Student: The target is the bacterial chemotaxis protein CheY: MARILIVDDAKFMRMLLTDIINKSDHEVAGEAENGRDAVQLYSQIKPDLVTMDITMPDMGGVEAVREIKQEFPDCKIIMCSAMGQQKMVVKAIEAGAKDFIVKPFDETRVIDTINRVIN

The starting binder is a nanobody: EVQLVESGGGLVQPGGSLTLSCAASGSNFRNYIMAWYRQAPGKKRELVAGITSNSLTLYMDSVKGRFTISRDNAKNSVYLQMNSLRAEDTAVYYCAALHYSSSSGDFDYWGQGTLVTVSS

Co-folded model of the target and the binder:
């Protein structure tokens, strides 16, 4: 069972990921709407894993990965990307993200990716 | 650019059923997340159900088991089957669309709404 922080500026996407995660043995421990709030909330709740959207207003996902990794070198972050964001995904992996999930979300692939990263 | 038109609203007794339809115009309907929202008088608009471009569904807790969202990409349409209706389901129901790759924090396109009244 992992405690997961969900980061996405779209409420619908956060509700969708929460629904998917609730069908597993994992739980949602927190939500953030942008990268800056995600960095702050990470230090407060210390989740086992973060799902991080790439494109958000204010602070985006790649910068958030850098900031979290800087303070928490053992962080486990999965990027959420759309088709056509390959260059940004590469930058996020270089910054310290462990894996990525491509939208539109598939239940099995989301859960499988979480399980691979936490184990 | 997507235009959305809802239909199927009406008056129904508690325990009854209705099917709402939303017809979309525009290209690439299959690439859109579709959702139904509702707004009761004096209340905030709230999500009822959503369906992703690859048909993953999401429901608010109060409608799980009673409502079913579905889509027909060949007809550019999304549906909401509402069963076991209750007075608290009375609202204007709105269809909404969001491209799956959009960076928007909210749905981009909305219909005009269709009224559902559940009353004895």
């Amino acid at each position: 069972m992992a405690r997961i922080l969900i980061v996405d500026d779209a409420k619908f996407m956060r509700m969708l990921l929460t629904d998917i995660i609730n069908k597993s043995d994992h739980e949602v421990a927190g939500e953030a709407e942008n990268g800056r709030d995600a960095v702050q909330l990470y230090s407060q709740i210390k989740p086992d894993l973060v799902t991080m959207d790439i494109t958000m207003p204010d602070m985006g996902g790649v910068e958030a990965v850098r900031e979290i990794k800087q303070e928490f070198p053992d962080c486990k972050i999965i990027m959420c990307s759309a088709m056509g964001q390959q260059k940004m995904v590469v930058k996020a992996i270089e910054a310290g993200a462990k894996d990525f999930i491509v939208k539109p979300f598939d239940e099995t692939r989301v859960i499988d990716t979480i399980n691979r990263v936490i184990n | 650019e997507v235009q959305l038109v809802e239909s199927g609203g009406g008056l129904v007794q508690p325990g009854g059923s209705l099917t709402l339809s939303c017809a979309a115009s525009g290209s690439n309907f299959r690439n859109y997340i579709m959702a139904w929202y509702r707004q009761a008088p004096g209340k905030k608009r709230e999500l009822v159900a959503g369906i992703t471009s690859n048909s993953l569904t999401l429901y608010m807790d109060s409608v799980k088991g009673r409502f079913t969202i579905s889509r027909d990409n060949a007809k550019n349409s999304v549906y909401l089957q509402m069963n076991s209706l209750r007075a608290e389901d009375t609202a204007v129901y709105y269809c909404a669309a969001l491209h799956y790759s959009s960076s928007s924090g909210d749905f981009d396109y909305w219909g005009q709404g269709t009224l559902v009244t559940v009353s004895s």

How does it sit on the target?

Tutor: All the structures and binding outcomes here come from computation, not measurement. Numbering runs sequentially along each chain, not by an antibody scheme.

The binder's Ile33, Leu47, Leu58 and Phe107 gather around Phe12 on a target helix. From CDR2, Thr52 and Leu56 meet target Leu16, while Asn54 hydrogen-bonds to the backbone of target Phe105. From CDR3, Tyr100 lies against target Met83, Lys103 and Pro104, and Ser103 touches target Thr55. Framework Lys64 forms a salt bridge with target Asp19. Each variant is compared with the template, the best design so far.

Student: What do L58E and S103K do?

Tutor: Predicted binding is reduced, so the start remains the template. Binder Leu58 lies against target Phe12, Met15 and Asp19, and binder Ser103 against target Thr55. The variant has no reliable pose. Glutamate may be unwelcome beside nonpolar side chains and an aspartate, but the two swaps aren't separated.

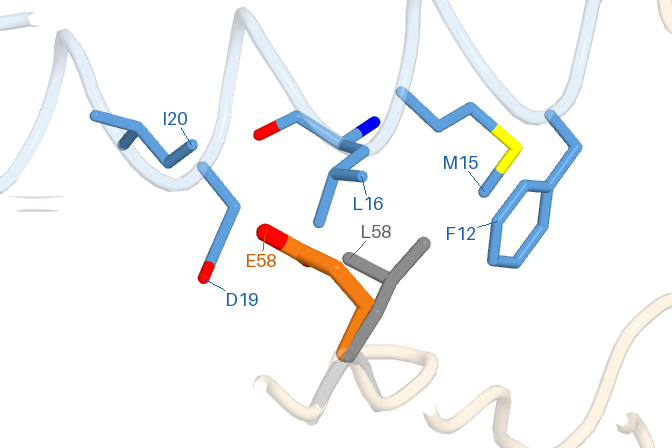
L58E laid onto the earlier pose near target Phe12, Met15 and Asp19, with the old side chain gray, the new one orange and target residues blue. Throughout, dashed lines are the polar contacts of just the one model drawn; the description keeps to bonds found in a majority of the models.

Student: What about L98R?

Tutor: It outperforms in silico and becomes the template. In CDR3, Leu98 has no consistent target contact, whereas arginine reaches target Met13. Its greater length probably helps: arginine can lay its carbon chain against a methionine while keeping its charged tip near water.

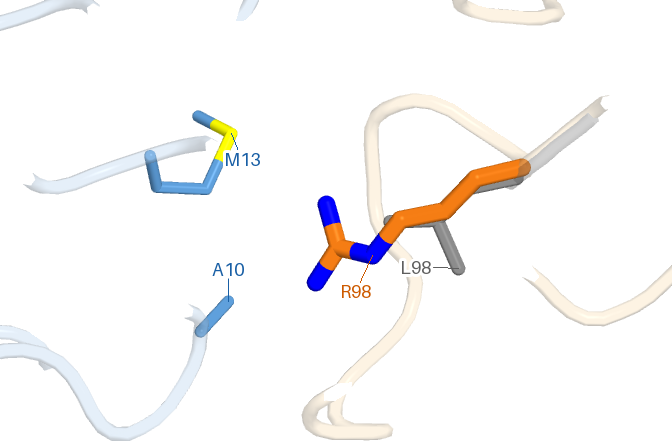
L98R beside target Ala10 and Met13.

Student: And L56M with Y100L?

Tutor: The pair is predicted to weaken binding greatly and is dropped. In the template, binder Leu56 rests on target Leu16 and Ile20, and binder Tyr100 on target Lys103 and Pro104. The variant cannot be placed with confidence. Methionine is more flexible than leucine, and leucine lacks tyrosine's broad ring, so either patch could suffer.

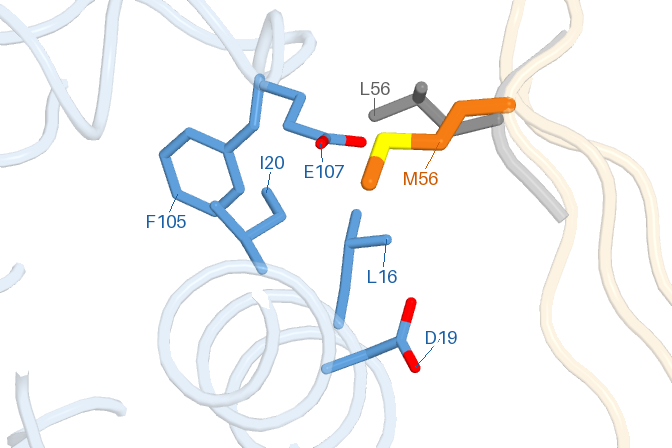
L56M near target Leu16, Ile20 and Glu107.

Student: How do S104G and G105V fare?

Tutor: Predicted binding is improved, and both are kept. Before and after, these CDR3 positions only graze target Asp9 and Ala10, with 105 also brushing target Lys11. The contacts don't explain the gain, though moving the flexible glycine may let the loop bend more comfortably.

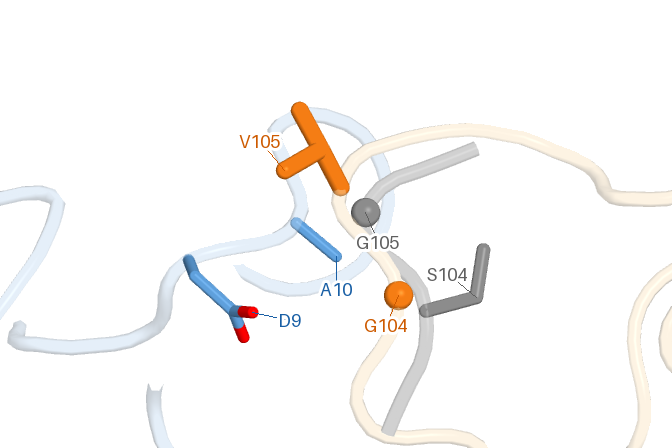
S104G and G105V beside target Asp9 and Ala10.

Student: What happens with S101D and V105L?

Tutor: This variant is superior by the score and takes over as template. Binder Asp101 settles against target Ala82, which serine only skims, while binder Leu105 gives up valine's faint contacts with target Asp9, Ala10 and Lys11. The closer fit at 101 might help, but neither swap is tested alone.

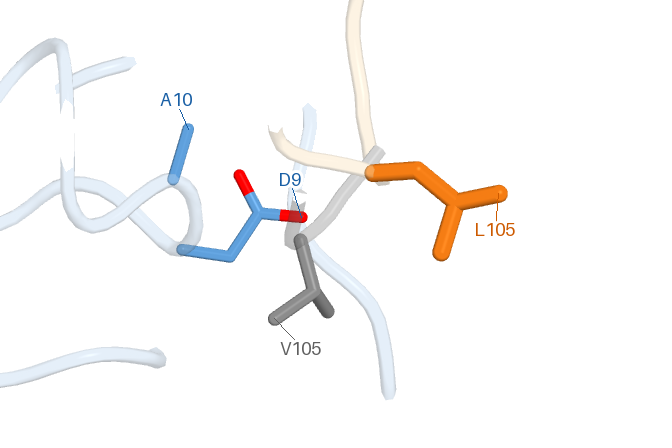
V105L near target Asp9 and Ala10.

Student: And Y32M, H99Y and L105V together?

Tutor: They are predicted to strengthen binding, and all carry forward. Binder positions 32 and 99 have no stable target contact before or after, and the restored Val105 just brushes target Asp9. Elsewhere, binder Ile33 and Tyr100 gain target Met13, and binder Asp106 gains target Phe12. Binder Asp101 and Ser103 lose their packing against target Ala82 and Thr55. This suggests the loops resettle toward the helix, though no single swap can take the credit.

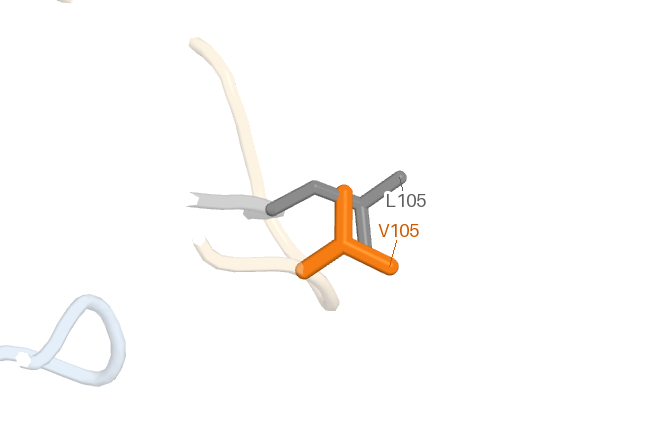
L105V, with no target residue close enough to draw.

Student: What about R30S and S102D?

Tutor: Predicted binding is sharply reduced, and the template stands. Position 30 in CDR1 has no lasting target contact in either form. Binder Asp102 loses serine's light touch on target Asp9, and binder Asp106 comes off target Phe12. Repulsion between the new aspartate and target Asp9 is one possible cause.

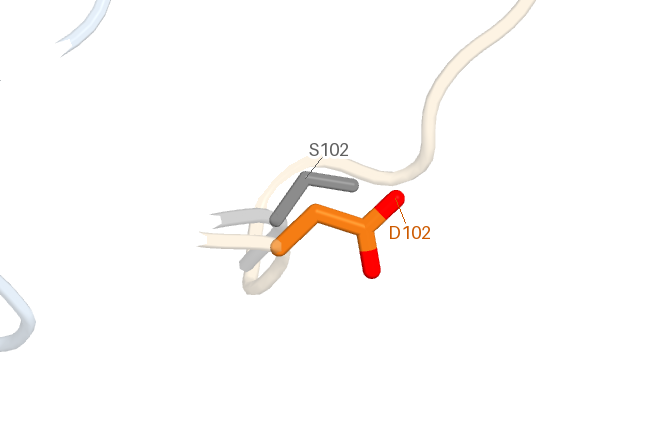
S102D, with no target residue near enough to show.

Student: How about R30S with S55N and D108Q?

Tutor: This set outperforms in silico and becomes the template. None of these positions holds the target before or after, so the effect looks indirect: binder Leu58 gains target Leu16, and binder Ser103 regains target Thr55. Since R30S is tolerated here, S102D is the likelier culprit in the previous variant.

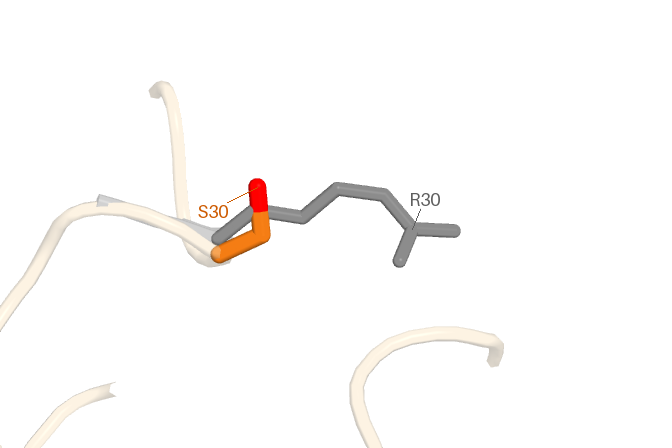
R30S, with no target residue within drawing range.

Student: What do L56F, R98L and Y100S do?

Tutor: The variant is far inferior by the score and is set aside. In the template, binder Leu56 meets target Leu16 and Glu107, and binder Arg98 lightly touches target Ala10 and Met13. Binder Tyr100 contacts target Met13, Lys103 and Pro104, with a backbone hydrogen bond to that lysine. No dependable pose emerges after the swaps. Losing the ring, shortening 98 or crowding 56 could each contribute.

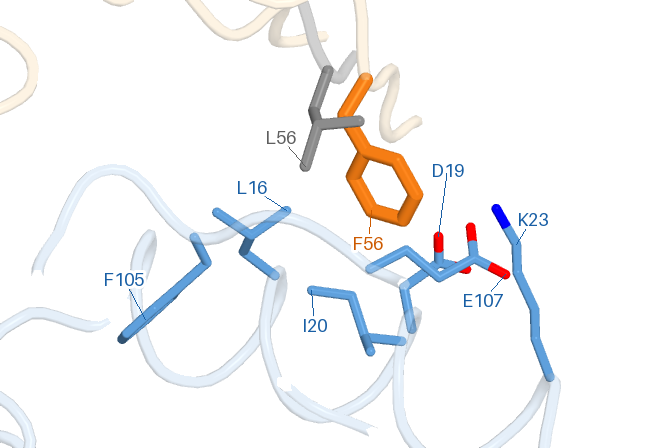
L56F among target Leu16, Ile20, Phe105 and Glu107.

Student: And L58W with S103F?

Tutor: Predicted binding is greatly reduced, so neither is kept. Binder Trp58 retains target Phe12 and Met15 but loses leucine's contacts with target Leu16 and Asp19. Binder Phe103 extends from target Thr55 to Met56 and Pro57. Meanwhile, binder Thr52 leaves target Leu16, binder Asp106 leaves target Phe12, and binder Tyr100 loses its hydrogen bond. The bulky rings seem to add local contact at the expense of the wider fit.

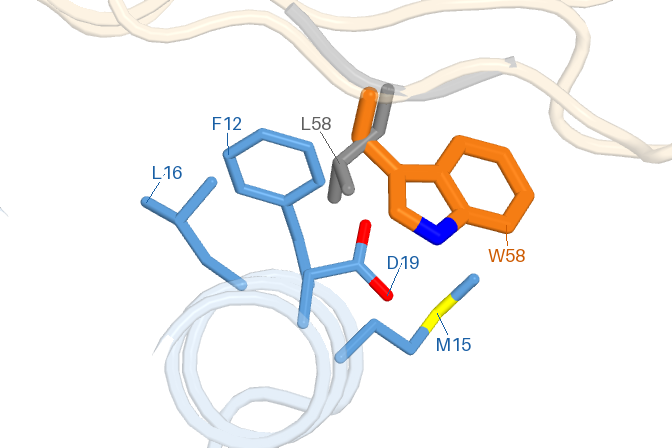
L58W beside target Phe12, Met15, Leu16 and Asp19.

Student: What about L58V and D106V?

Tutor: They underperform heavily in silico and are discarded. The template's Asp106 sits against target Ala10, Lys11 and Phe12, hydrogen-bonding to the backbone of the latter two. Aspartate suits the start of a helix, where backbone NH groups need partners, and valine's side chain cannot accept those bonds. At 58, valine also has less reach than leucine. Both explanations are inferences, as the variant's pose is uncertain.

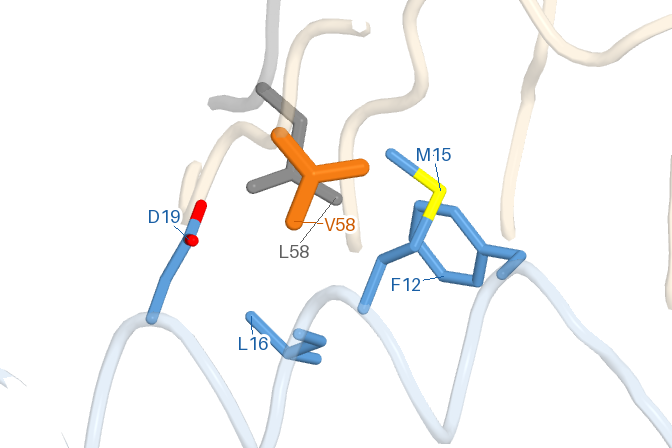
L58V near target Phe12, Met15, Leu16 and Asp19.

Student: How do G50F, I51W and T52F turn out?

Tutor: They are predicted to weaken binding severely, leaving the template as it is. Binder Gly50 and Ile51 skim target Phe12, and binder Thr52 rests on target Leu16. The variant has no trustworthy placement. Three consecutive large rings may crowd the helix or disturb the nanobody's own fold.

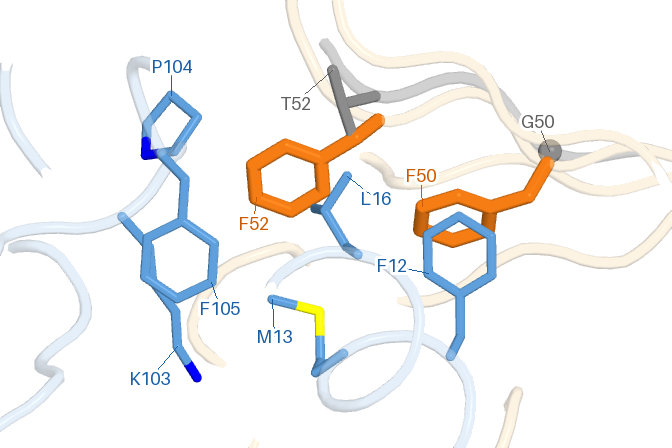
G50F and T52F laid onto the earlier pose near target Phe12, Met13, Leu16 and Pro104.

Student: And L58M with S102W?

Tutor: The pair is far inferior by the score and isn't adopted. Binder Met58 holds target Phe12 and Met15 but not Leu16 or Asp19. Binder Trp102 grazes target Asp9, as serine does, plus target Thr55. Binder Thr52 gains target Phe12, but binder Tyr100 loses its hydrogen bond and binder Asp106 its packing against target Ala10 and Lys11. Being nonpolar may not be enough at 58, although the tryptophan could share the blame.

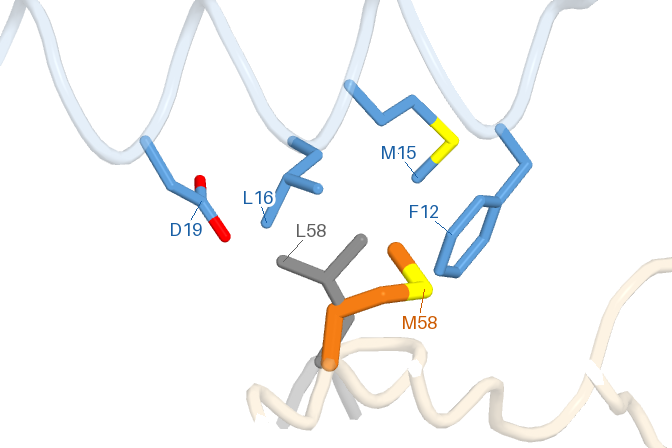
L58M alongside target Phe12, Met15, Leu16 and Asp19.

Student: What does L58W do with S103K?

Tutor: Predicted binding is strongly reduced, and the template stays. Binder Lys103 keeps target Thr55 and adds target Met56, but binder Trp58 again misses target Leu16 and Asp19. Binder Thr52 loses target Leu16, and binder Tyr100 its hydrogen bond. Similar losses with two different partners at 103 point toward the tryptophan, without isolating it.

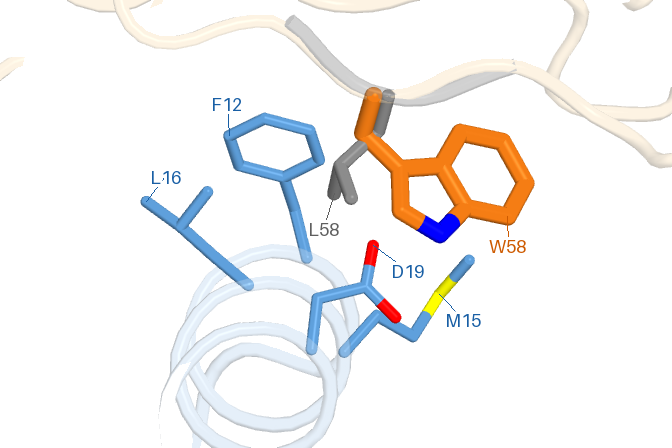
L58W with target Phe12, Met15, Leu16 and Asp19.

Student: What about N54G and D106Y?

Tutor: This variant underperforms by a wide margin in silico and is dropped. Both original side chains hydrogen-bond to the target's backbone: binder Asn54 at target Phe105, while resting on target Pro104, and binder Asp106 at target Lys11 and Phe12. The new pose is unresolved, but glycine has no side chain and tyrosine has a very different shape from aspartate, so both anchors are plausibly lost.

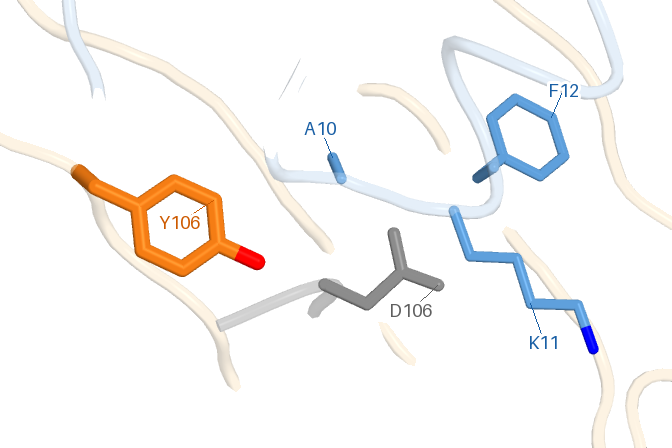
D106Y laid onto the earlier pose beside target Ala10, Lys11 and Phe12.

Student: And L58W, D101H and F107M?

Tutor: They are predicted to weaken binding greatly, and none carries forward. Binder Leu58 and Phe107 both contact target Phe12 in the template, while binder Asp101 only brushes target Ala82 and Gln85. The variant's contacts can't be assigned reliably, but changing two neighbours of target Phe12 may spoil the fit around its ring.

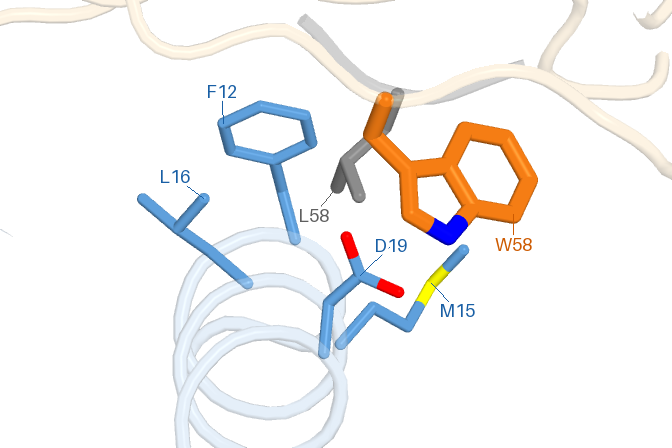
L58W near target Phe12, Met15, Leu16 and Asp19.

Student: What does L58Y do alone?

Tutor: Predicted binding is sharply reduced, so leucine stays. Binder Tyr58 keeps target Phe12, Met15 and Asp19 but loses target Leu16, while binder Leu56 picks up target Ile20. This swap isolates position 58. Tyrosine, tryptophan and methionine all miss target Leu16 wherever a pose is available, suggesting that leucine's compact, branched shape suits this helix face.

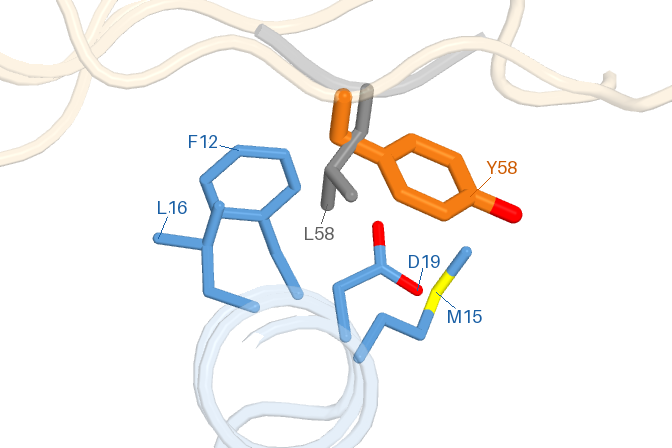
L58Y beside target Phe12, Met15, Leu16 and Asp19.

Student: How about R98K and F107T?

Tutor: The result is far inferior by the score and is not kept. Binder Arg98 lightly touches target Ala10 and Met13, and binder Phe107 presses against target Phe12. No convincing pose is found for the variant. Small, polar threonine probably cannot replace an aromatic contact, though the lysine may matter too.

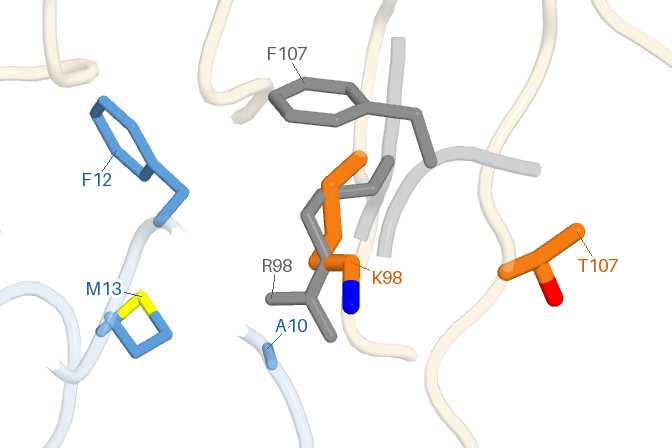
R98K and F107T near target Ala10, Phe12 and Met13.

Student: And R98K with G104S?

Tutor: The pair underperforms badly in silico, and the template holds. Binder Gly104 now makes a backbone hydrogen bond to target Asp9, which may require a bend that serine adopts less easily. The variant's placement is too uncertain to tell. R98K, shared with the previous variant, is also a suspect: lysine keeps the charge but lacks arginine's reach and flat tip.

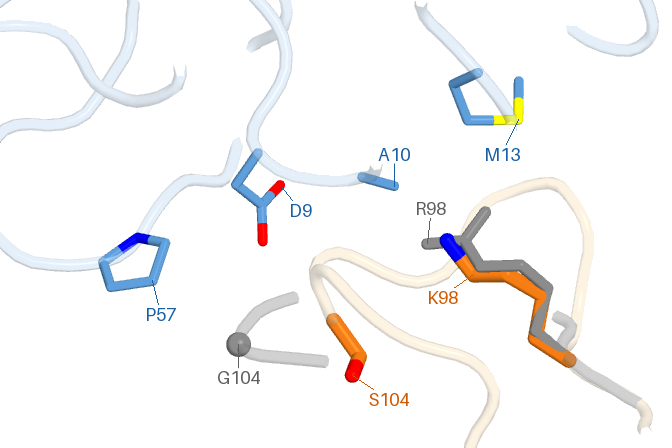
G104S and R98K laid onto the earlier pose near target Asp9, Ala10 and Met13.

Student: Which design is best overall?

Tutor: The template carrying R30S, Y32M, S55N, L98R, H99Y, S101D, S104G, G105V and D108Q. Its predicted binding is greatly improved over the start, and its interface is modelled with confidence.

Its sequence is: EVQLVESGGGLVQPGGSLTLSCAASGSNFSNMIMAWYRQAPGKKRELVAGITSNNLTLYMDSVKGRFTISRDNAKNSVYLQMNSLRAEDTAVYYCAARYYDSSGVDFQYWGQGTLVTVSS

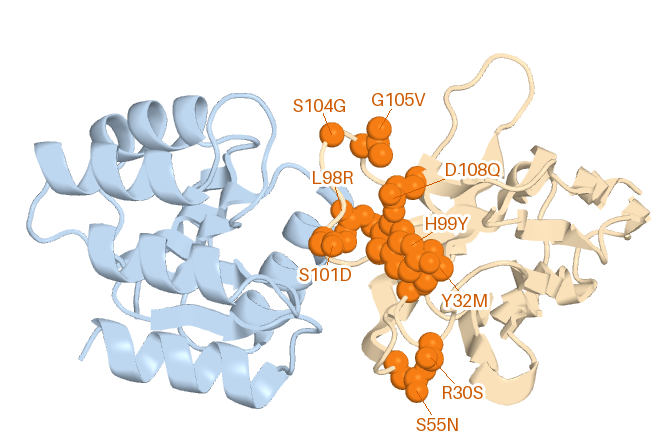
The whole final complex, with the target pale blue, the binder pale orange and side chains that differ from the start as orange spheres.

Student: So what does this target want from a binder?

Tutor: The predictions favor a close, largely nonpolar fit over the target helix bearing Phe12, Met13, Met15 and Leu16. Binder Ile33, Leu47, Leu58 and Phe107 surround target Phe12, while binder Thr52, Leu56 and Leu58 cover target Leu16. Single swaps support leucine over tyrosine at 58 and long-reaching arginine over leucine at 98.

Around that core, on the less direct evidence of combined swaps, they favor an aromatic Tyr100 in the binder, a flexible Gly104, and short polar Asn54 and Asp106 to bond with the target's backbone. Several predicted gains come from loop positions with little direct contact, so those are worth varying. The predictions argue against replacing binder Leu58, crowding positions 50 to 52 with rings, removing the rings at 100 and 107 or the polar anchors, and probably against adding acidic side chains at 58 or 102, near the target's aspartates.